# Designing a minibinder for LptC

The target is the LPS export ABC transporter periplasmic protein LptC from a Flavobacteriales bacterium.

Target sequence: MRILLFLSILLYSCANDPAAVKEFIETGNSPIERINEAEILHTENGLLKVKVIANTIERFKDIQPRLVFSNGIEVIFYNDSGAVTSSLKALNAGIDEINNIMTASDSVVLTSSEGKRLETEELIWNENKNKIYTNKRVVITTNKEVIEGEGFESNPDFSQYSISKIQGTFDFKTPAD

Starting binder sequence: QGFFGSYTLLRVKNPENYPKFKEFFEMQLNYYKSEGFSEEELQVFKEYQKTGDPELLEKIKELFKRIQ

The predicted pose of the binder on its target:
Amino acid sequence: MRILLFLSILLYSCANDPAAVKEFIETGNSPIERINEAEILHTENGLLKVKVIANTIERFKDIQPRLVFSNGIEVIFYNDSGAVTSSLKALNAGIDEINNIMTASDSVVLTSSEGKRLETEELIWNENKNKIYTNKRVVITTNKEVIEGEGFESNPDFSQYSISKIQGTFDFKTPAD
Amino acid sequence: QGFFGSYTLLRVKNPENYPKFKEFFEMQLNYYKSEGFSEEELQVFKEYQKTGDPELLEKIKELFKRIQ
């Protein structure tokens, strides 16, 4: 009896594959709220820190991700002076409010205010750790080069980043200027 | 509360859409009420949800400082 219960607990833990959870949400659950063409402003101590612009926002009651964004999303990050530091665009996103994690997917672009650009198929923002990251293929464009790799981690303002496995680097040809 | 807790402000981009989402906005106002905002303060939030008025945004930012 106790051995079977212990094995059941282990099997349940393995069944919490994020891909399986994503598929479950996509195939079966109705939102309790839906709004189109909306903005969400997030403030801390009276300072605007994040703006989310979305064409569709859906909220779910008892499952994660509890907030789902579709048909295009833009997330704008601000510094304490009110200046934009970076922005994130994607076709879809979901927020797990329990763990404070946003997962952006499909045509993901992260741009810094200083001109760096990241392109990937999936990008995760962990608010608690103040990090953005992915294990997927990335293409990063700077003033000097295009870098192709697998795995990425950065601060939300895209000021400091690392690539886990660089797979190619191409010198960016300077336009005629 | 996390990323979208009591310090988030939702509004429509086009004021003509507010009546279409009245139930959603009422649930948001009930959430703010449960966090301790008065009925007068809820009217400020409601007007911001409709209009996005920058003066109302500044008032709401001050209100959020009181509860942090």

Every structure and outcome here is a computed prediction, and none has been checked by experiment.

## Step 1: K13E/F24E

What happens when the binder's Lys13, in a loop, and Phe24, in the first helix, both become glutamate?

Prediction: The variant ranks worse than the starting design, which remains the incumbent. Lys13 shares a backbone hydrogen bond with the target's Glu37 and rests against Glu37, Ala38 and Ile53, while Phe24 lies against the target's Glu33 and Ile35. With the glutamates, no reliable pose emerges. Each puts negative charge near an acidic target residue, so either could be responsible.

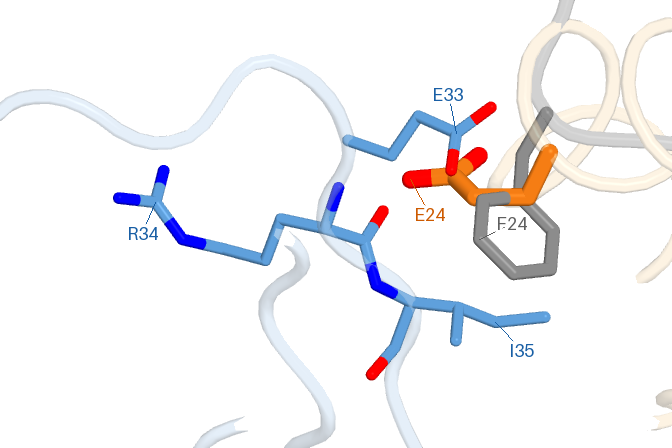
F24E near the target's Glu33, Arg34 and Ile35, with the variant laid onto the earlier pose; the old side chain is gray, the new one orange and target residues blue. Throughout, dashed lines are the polar contacts of just the one model drawn; the text counts only contacts that most of the models share.

## Step 2: L10E/K13Q

How does the binder fare with glutamate at position 10 in its strand and glutamine at 13?

Prediction: It ranks about level with the incumbent, and neither substitution is kept. Leu10's contacts with the target's Ile35 and Ile40 give way to a backbone hydrogen bond between Glu10 and the target's Glu39, while Gln13 finds no lasting partner. The binder also sits differently, so the tie says little about what the original pose tolerates.

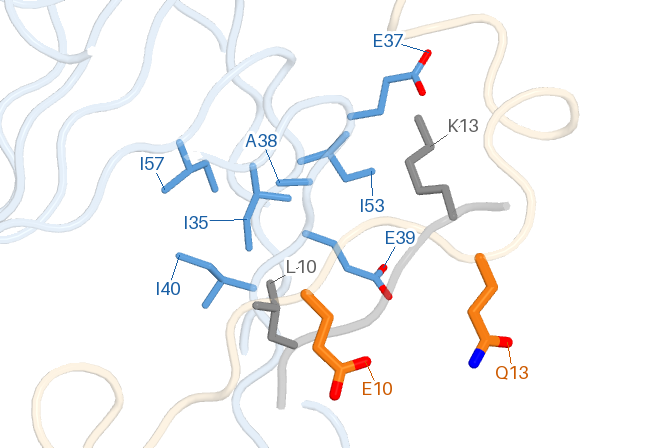
L10E/K13Q with the target's Ile35, Glu37, Glu39, Ile40 and Ile53.

## Step 3: K13E

What does glutamate at binder position 13 do alone?

Prediction: The design ranks lower, and Lys13 stays. The lysine's contacts with the target's Glu37, Ala38 and Ile53 give way to an uncertain placement of the binder. Repulsion from the target's Glu37 and Glu39 is a plausible cause. This substitution suffices for a drop like that in step 1, leaving the effect of F24E unknown.

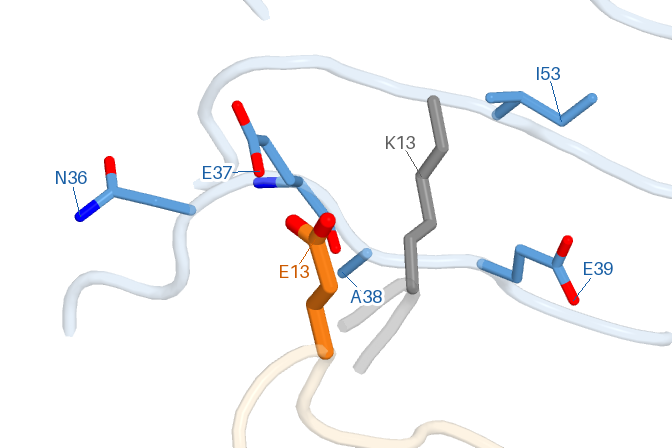
K13E beside the target's Glu37, Ala38, Glu39 and Ile53.

## Step 4: L57K

What follows when Leu57, in the binder's third helix, becomes lysine?

Prediction: L57K ranks worse and is set aside. Leu57 joins the binder's Leu9 and Tyr48 around the target's Leu41, whereas the lysine variant cannot be placed with confidence. A charged group is probably costly to bury in this hydrophobic cluster.

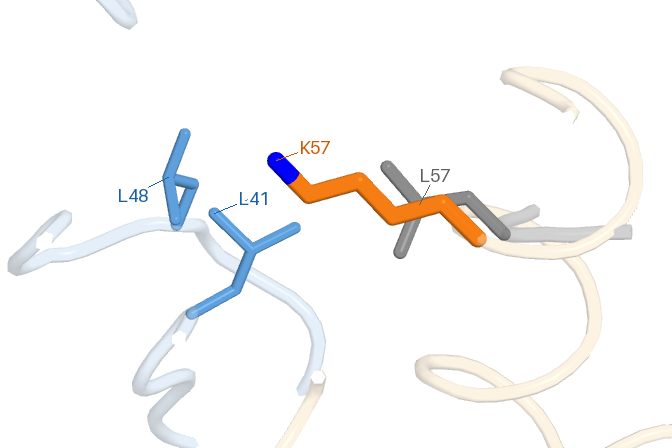
L57K near the target's Leu41 and Leu48, with the variant laid onto the earlier pose.

## Step 5: V12P

What does proline do in place of Val12, at the end of the binder's strand?

Prediction: The variant ranks higher and becomes the incumbent. Valine only grazes the target's Ile35 and Glu37, and proline grazes just Glu37. Elsewhere, the binder's Lys13 gains a hydrogen bond to the target's Asn55 and Phe21 reaches Ala38, although the binder's Phe4 and Leu10 lose some packing. Proline restricts the backbone, so it may help by setting the shape of the strand's end.

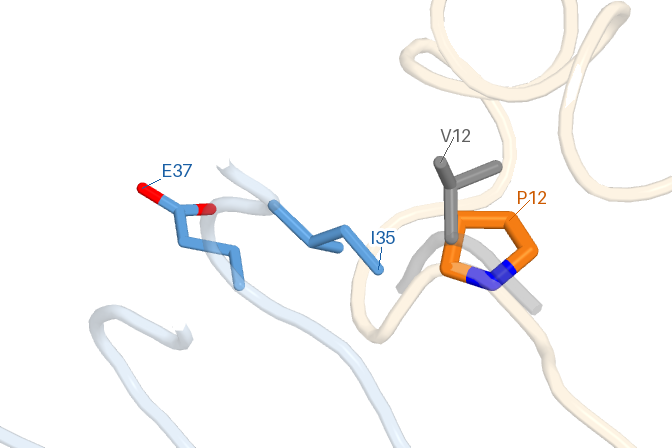
V12P beside the target's Ile35 and Glu37.

## Step 6: L9K

How does lysine compare with leucine at position 9 in the binder's strand?

Prediction: It ranks far worse, so Leu9 is retained. The leucine both hydrogen-bonds to the target's Leu41 through the backbone and lies against its side chain. With lysine, no dependable pose is found. Lysine could make the same backbone bond, which suggests that the trouble is again a charge beside Leu41.

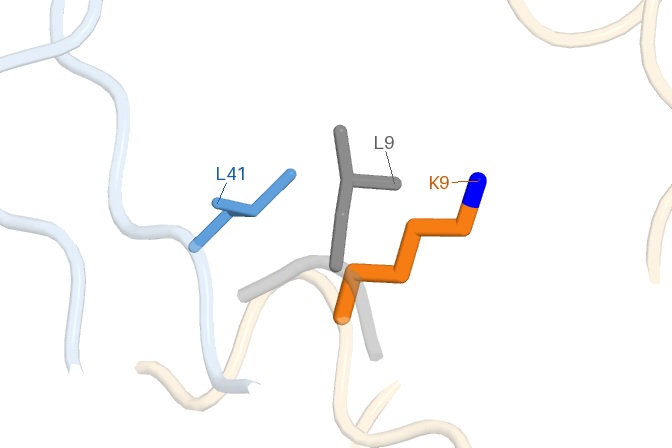
L9K next to the target's Leu41.

## Step 7: L57N/F64W

What if the binder's third helix takes asparagine at 57 and tryptophan at 64?

Prediction: The pair ranks lower than the incumbent and is dropped. Leu57 covers the target's Leu41 and Phe64 meets Thr43, but the variant's position on the target is uncertain. Losing a hydrophobic residue at 57 would fit step 4, though the bulkier tryptophan may also contribute.

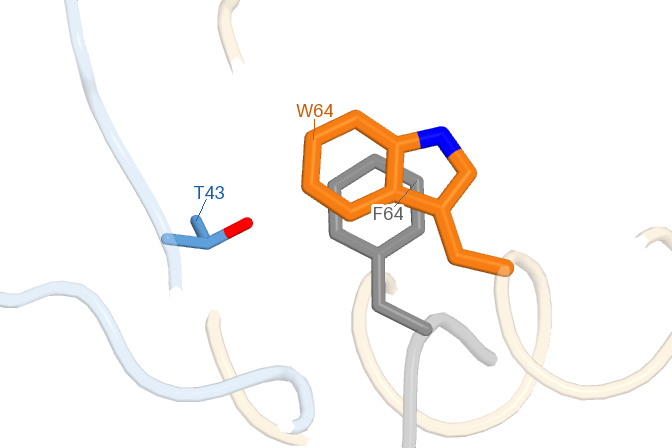
F64W next to the target's Thr43.

## Step 8: G2L/S6P

What comes of putting leucine at 2 and proline at 6 in the binder's N-terminal loop?

Prediction: This design ranks better and takes over as the incumbent. Gly2 merely brushes the target's Glu97, whereas Leu2 settles against Trp125. Neither Ser6 nor Pro6 holds a steady target contact. The binder's Phe4 gains the target's Ile35 and Leu67, and Leu10 regains Ile40, while Arg11 loses its salt bridge to the target's Glu39 and Tyr48 leaves Leu41. Added hydrophobic contact or a stiffer loop could explain the gain.

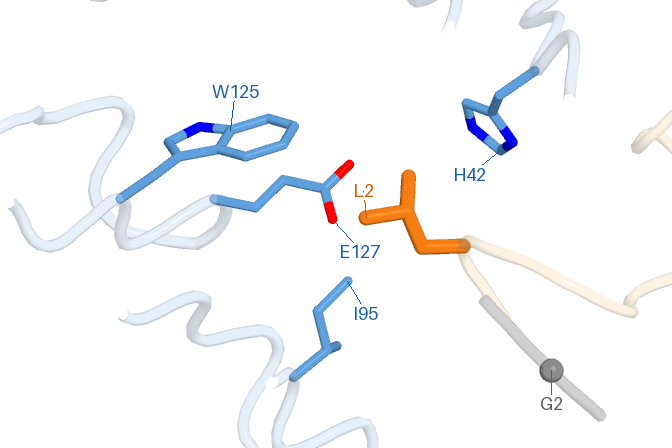
G2L near the target's His42, Ile95, Trp125 and Glu127, with the old binder laid onto the new pose.

## Step 9: F21D

What happens when Phe21, in the binder's first helix, becomes aspartate?

Prediction: The ranking falls far lower, and the substitution is discarded. Phenylalanine spans the target's Ile35 and Ala38, but aspartate reaches only Ile35. The binder's Phe3, Phe4 and Lys13 also lose contacts, though Leu10 and Tyr48 gain some. A short, charged side chain is probably a poor partner for isoleucine.

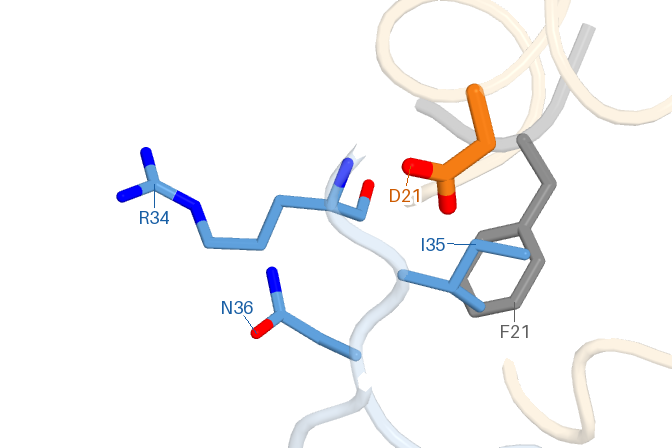
F21D near the target's Arg34, Ile35 and Asn36, with the old binder laid onto the new pose.

## Step 10: F21M

And how does methionine fare at the same position?

Prediction: It too ranks far worse, leaving Phe21 in place. Methionine keeps the target's Ile35 but loses Ala38, and the binder's Phe4 slips off Ile35, although Arg11 recovers its salt bridge. These changes do not readily explain so large a drop, but hydrophobicity alone seems insufficient here.

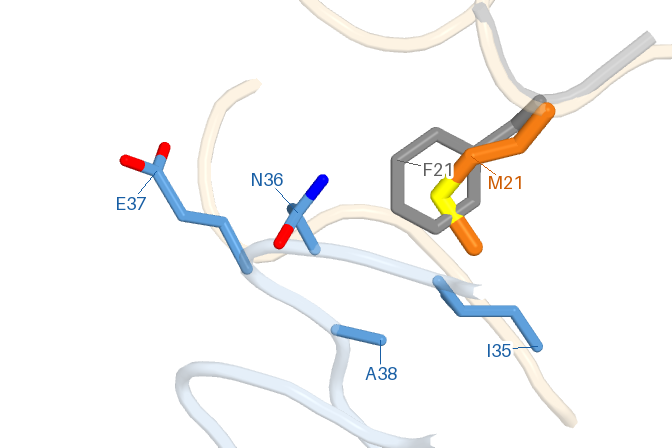
F21M with the target's Ile35, Asn36, Glu37 and Ala38.

## Step 11: L2G/F21L

What results from returning binder position 2 to glycine while placing leucine at 21?

Prediction: The combination ranks higher and is the new incumbent. Gly2 gives up the target's Trp125 and only skims His42. Leu21 trades Ala38 for Glu33 while keeping Ile35. As the pose shifts, the binder's Tyr18 reaches Ile35, Phe3 moves from Val52 and Phe69 onto His42, and Arg11 regains its salt bridge. Branched leucine may fit better than flexible methionine, but neither substitution can be credited separately. The Trp125 contact appears dispensable.

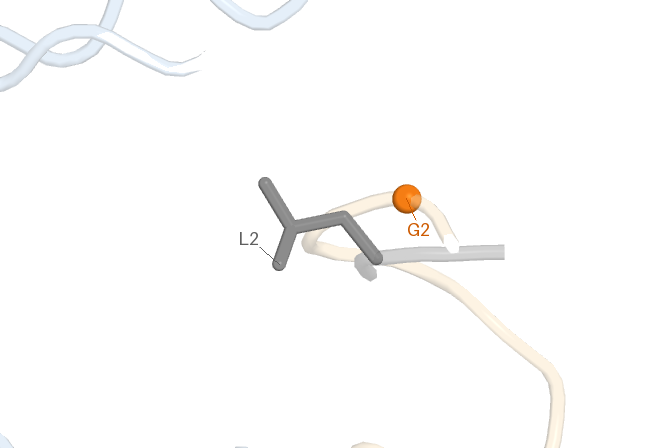
L2G with the old binder laid onto the new pose, where no target residue is near enough to draw.

## Step 12: Y18D/K61R

How does the binder respond to aspartate at loop position 18 and arginine at 61 in the third helix?

Prediction: It ranks far lower, and the incumbent stands. Tyr18 lies against the target's Ile35 and hydrogen-bonds to the backbone of Asn36, whereas Asp18 scarcely reaches Arg34. Lys61 contacts the target's Leu48 and Tyr78 and hydrogen-bonds to the backbone of Gly82. Arg61 still meets Leu48 and Gly82 but loses Tyr78 and that bond. Both sites give up packing and a hydrogen bond, so either could matter.

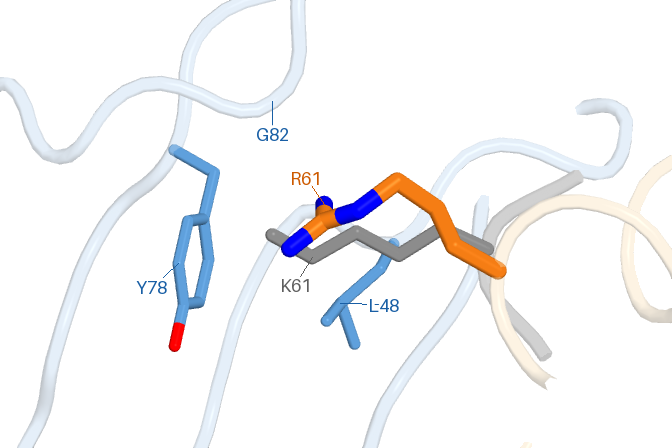
K61R among the target's Leu48, Tyr78 and Gly82.

## Step 13: F3R/F64L

What if the binder's Phe3, in the N-terminal loop, becomes arginine and Phe64 becomes leucine?

Prediction: The variant ranks far worse and is not kept. Phe3 nestles among the target's Ile40, His42, Leu67 and Ile95, with a backbone hydrogen bond to His42, while Arg3 holds no lasting contact. Leu64 only brushes Thr43, where the phenylalanine rests, and Gly46. The pose also shifts. Vacating the largely hydrophobic site around Phe3 is a likely cause, though F64L may share the blame.

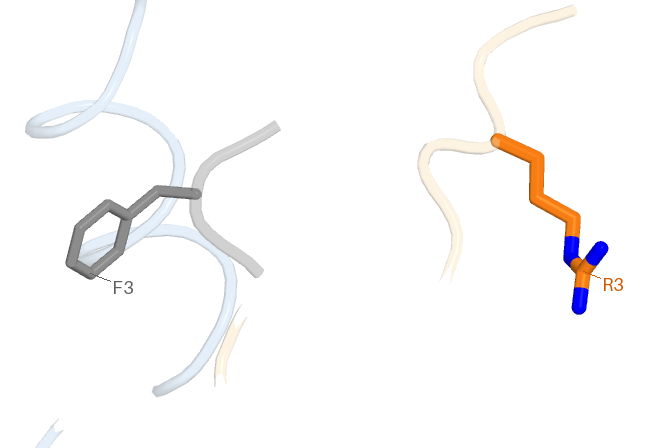
F3R with the old binder laid onto the new pose and no target residue within drawing range.

## Step 14: F3Q/L21Y

Where does the binder rank with glutamine at 3 and tyrosine at 21?

Prediction: It ranks far lower, so both substitutions are dropped. Gln3 leaves the phenylalanine's site and just grazes the target's His42, Asn100 and Glu127. Tyr21 keeps Ile35, loses Glu33 and hydrogen-bonds to the backbone of Asn36, while the binder's Tyr18 loses its own hold on Ile35 and Asn36. In the shifted pose, Leu9 also stops packing against the target's Leu41. The result fits a need for Phe3, but the tyrosines may be competing too.

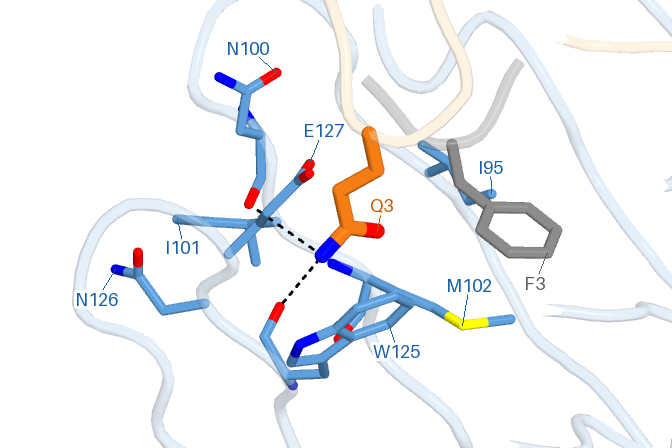
F3Q near the target's Ile95, Asn100, Trp125 and Glu127, with the old binder laid onto the new pose.

## Step 15: R11Y

What does tyrosine do in place of Arg11 in the binder's strand?

Prediction: R11Y ranks far worse, and arginine stays. Tyrosine preserves the backbone hydrogen bond with the target's Glu39 but cannot form arginine's salt bridge to it. It leans instead on Leu41, and the binder's Leu9 and Tyr48 lose that contact as the pose shifts. The incumbent from step 8 manages without the salt bridge, so disturbing the Leu41 cluster may matter as much as losing the charge.

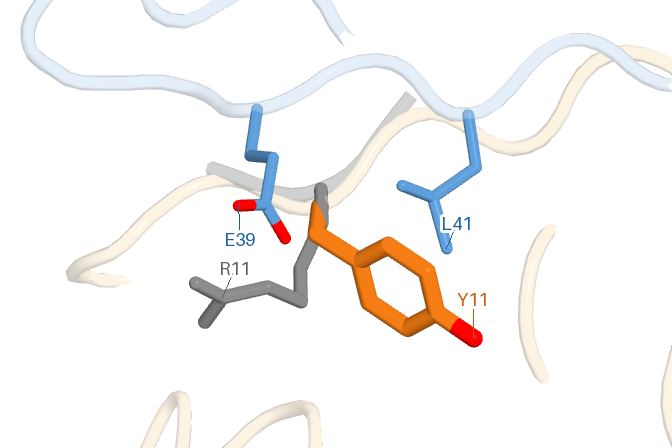
R11Y beside the target's Glu39 and Leu41.

## Step 16: G5N

What happens when Gly5, in the binder's N-terminal loop, becomes asparagine?

Prediction: The design ranks better and replaces the incumbent. Glycine has no steady partner, whereas asparagine's side chain hydrogen-bonds to the backbone of the target's Thr43. The binder's Tyr7 loses a backbone hydrogen bond to that residue, so the new bond may be a better way to secure the loop.

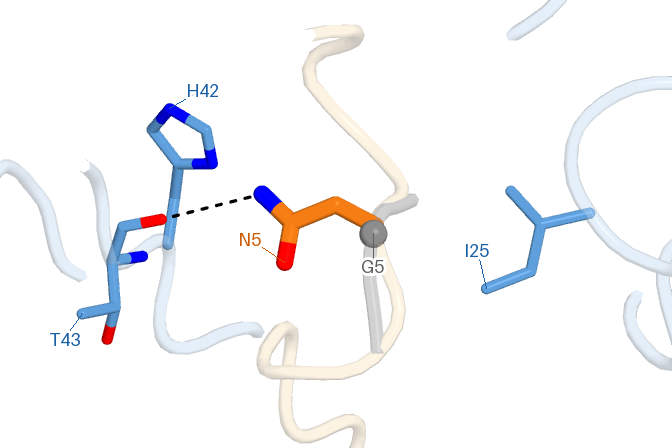
G5N near the target's Ile25, His42 and Thr43, with the old binder laid onto the new pose.

## The resulting design: G5N/S6P/V12P/F21L

The design from step 16 is the best overall. It ranks far higher than the start, with a confidently predicted interface.

Final binder sequence: QGFFNPYTLLRPKNPENYPKLKEFFEMQLNYYKSEGFSEEELQVFKEYQKTGDPELLEKIKELFKRIQ

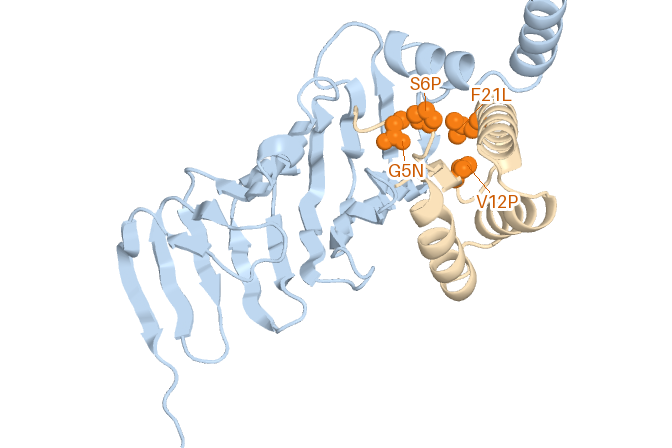
The whole final complex, with the target pale blue, the binder pale orange and the side chains that differ from the start as orange spheres.

## What LptC wants from a binder

The predictions favor a binder strand that pairs with the target's Glu37 to Leu41 through backbone hydrogen bonds from positions 9, 11 and 13. Along it, they prefer leucine at 9, joined by Leu57 and Tyr48 around the target's Leu41, arginine at 11 opposite Glu39, and lysine over glutamate at 13. Proline is favored at 12, and asparagine at 5 for reaching the backbone of the target's Thr43.

Hydrophobic side chains carry much of the remaining modelled interface. The binder's Phe3 sits among the target's Ile40, His42, Val50, Leu67 and Ile95, while Leu10, Tyr18 and Leu21 gather around Ile35. The binder's Pro6 and Phe24 meet the target's helix at Val21 and Ile25, and Lys61 and Phe64 reach Leu48 and Thr43, respectively. These positions change only in paired substitutions on the way to or from those residues, so their individual worth is less certain.

The predictions disfavor lysine at binder positions 9 and 57, glutamate at 13, tyrosine at 11, and aspartate or methionine at 21. With less certainty, they also argue against replacing Phe3 or Tyr18 with a charged or small polar residue.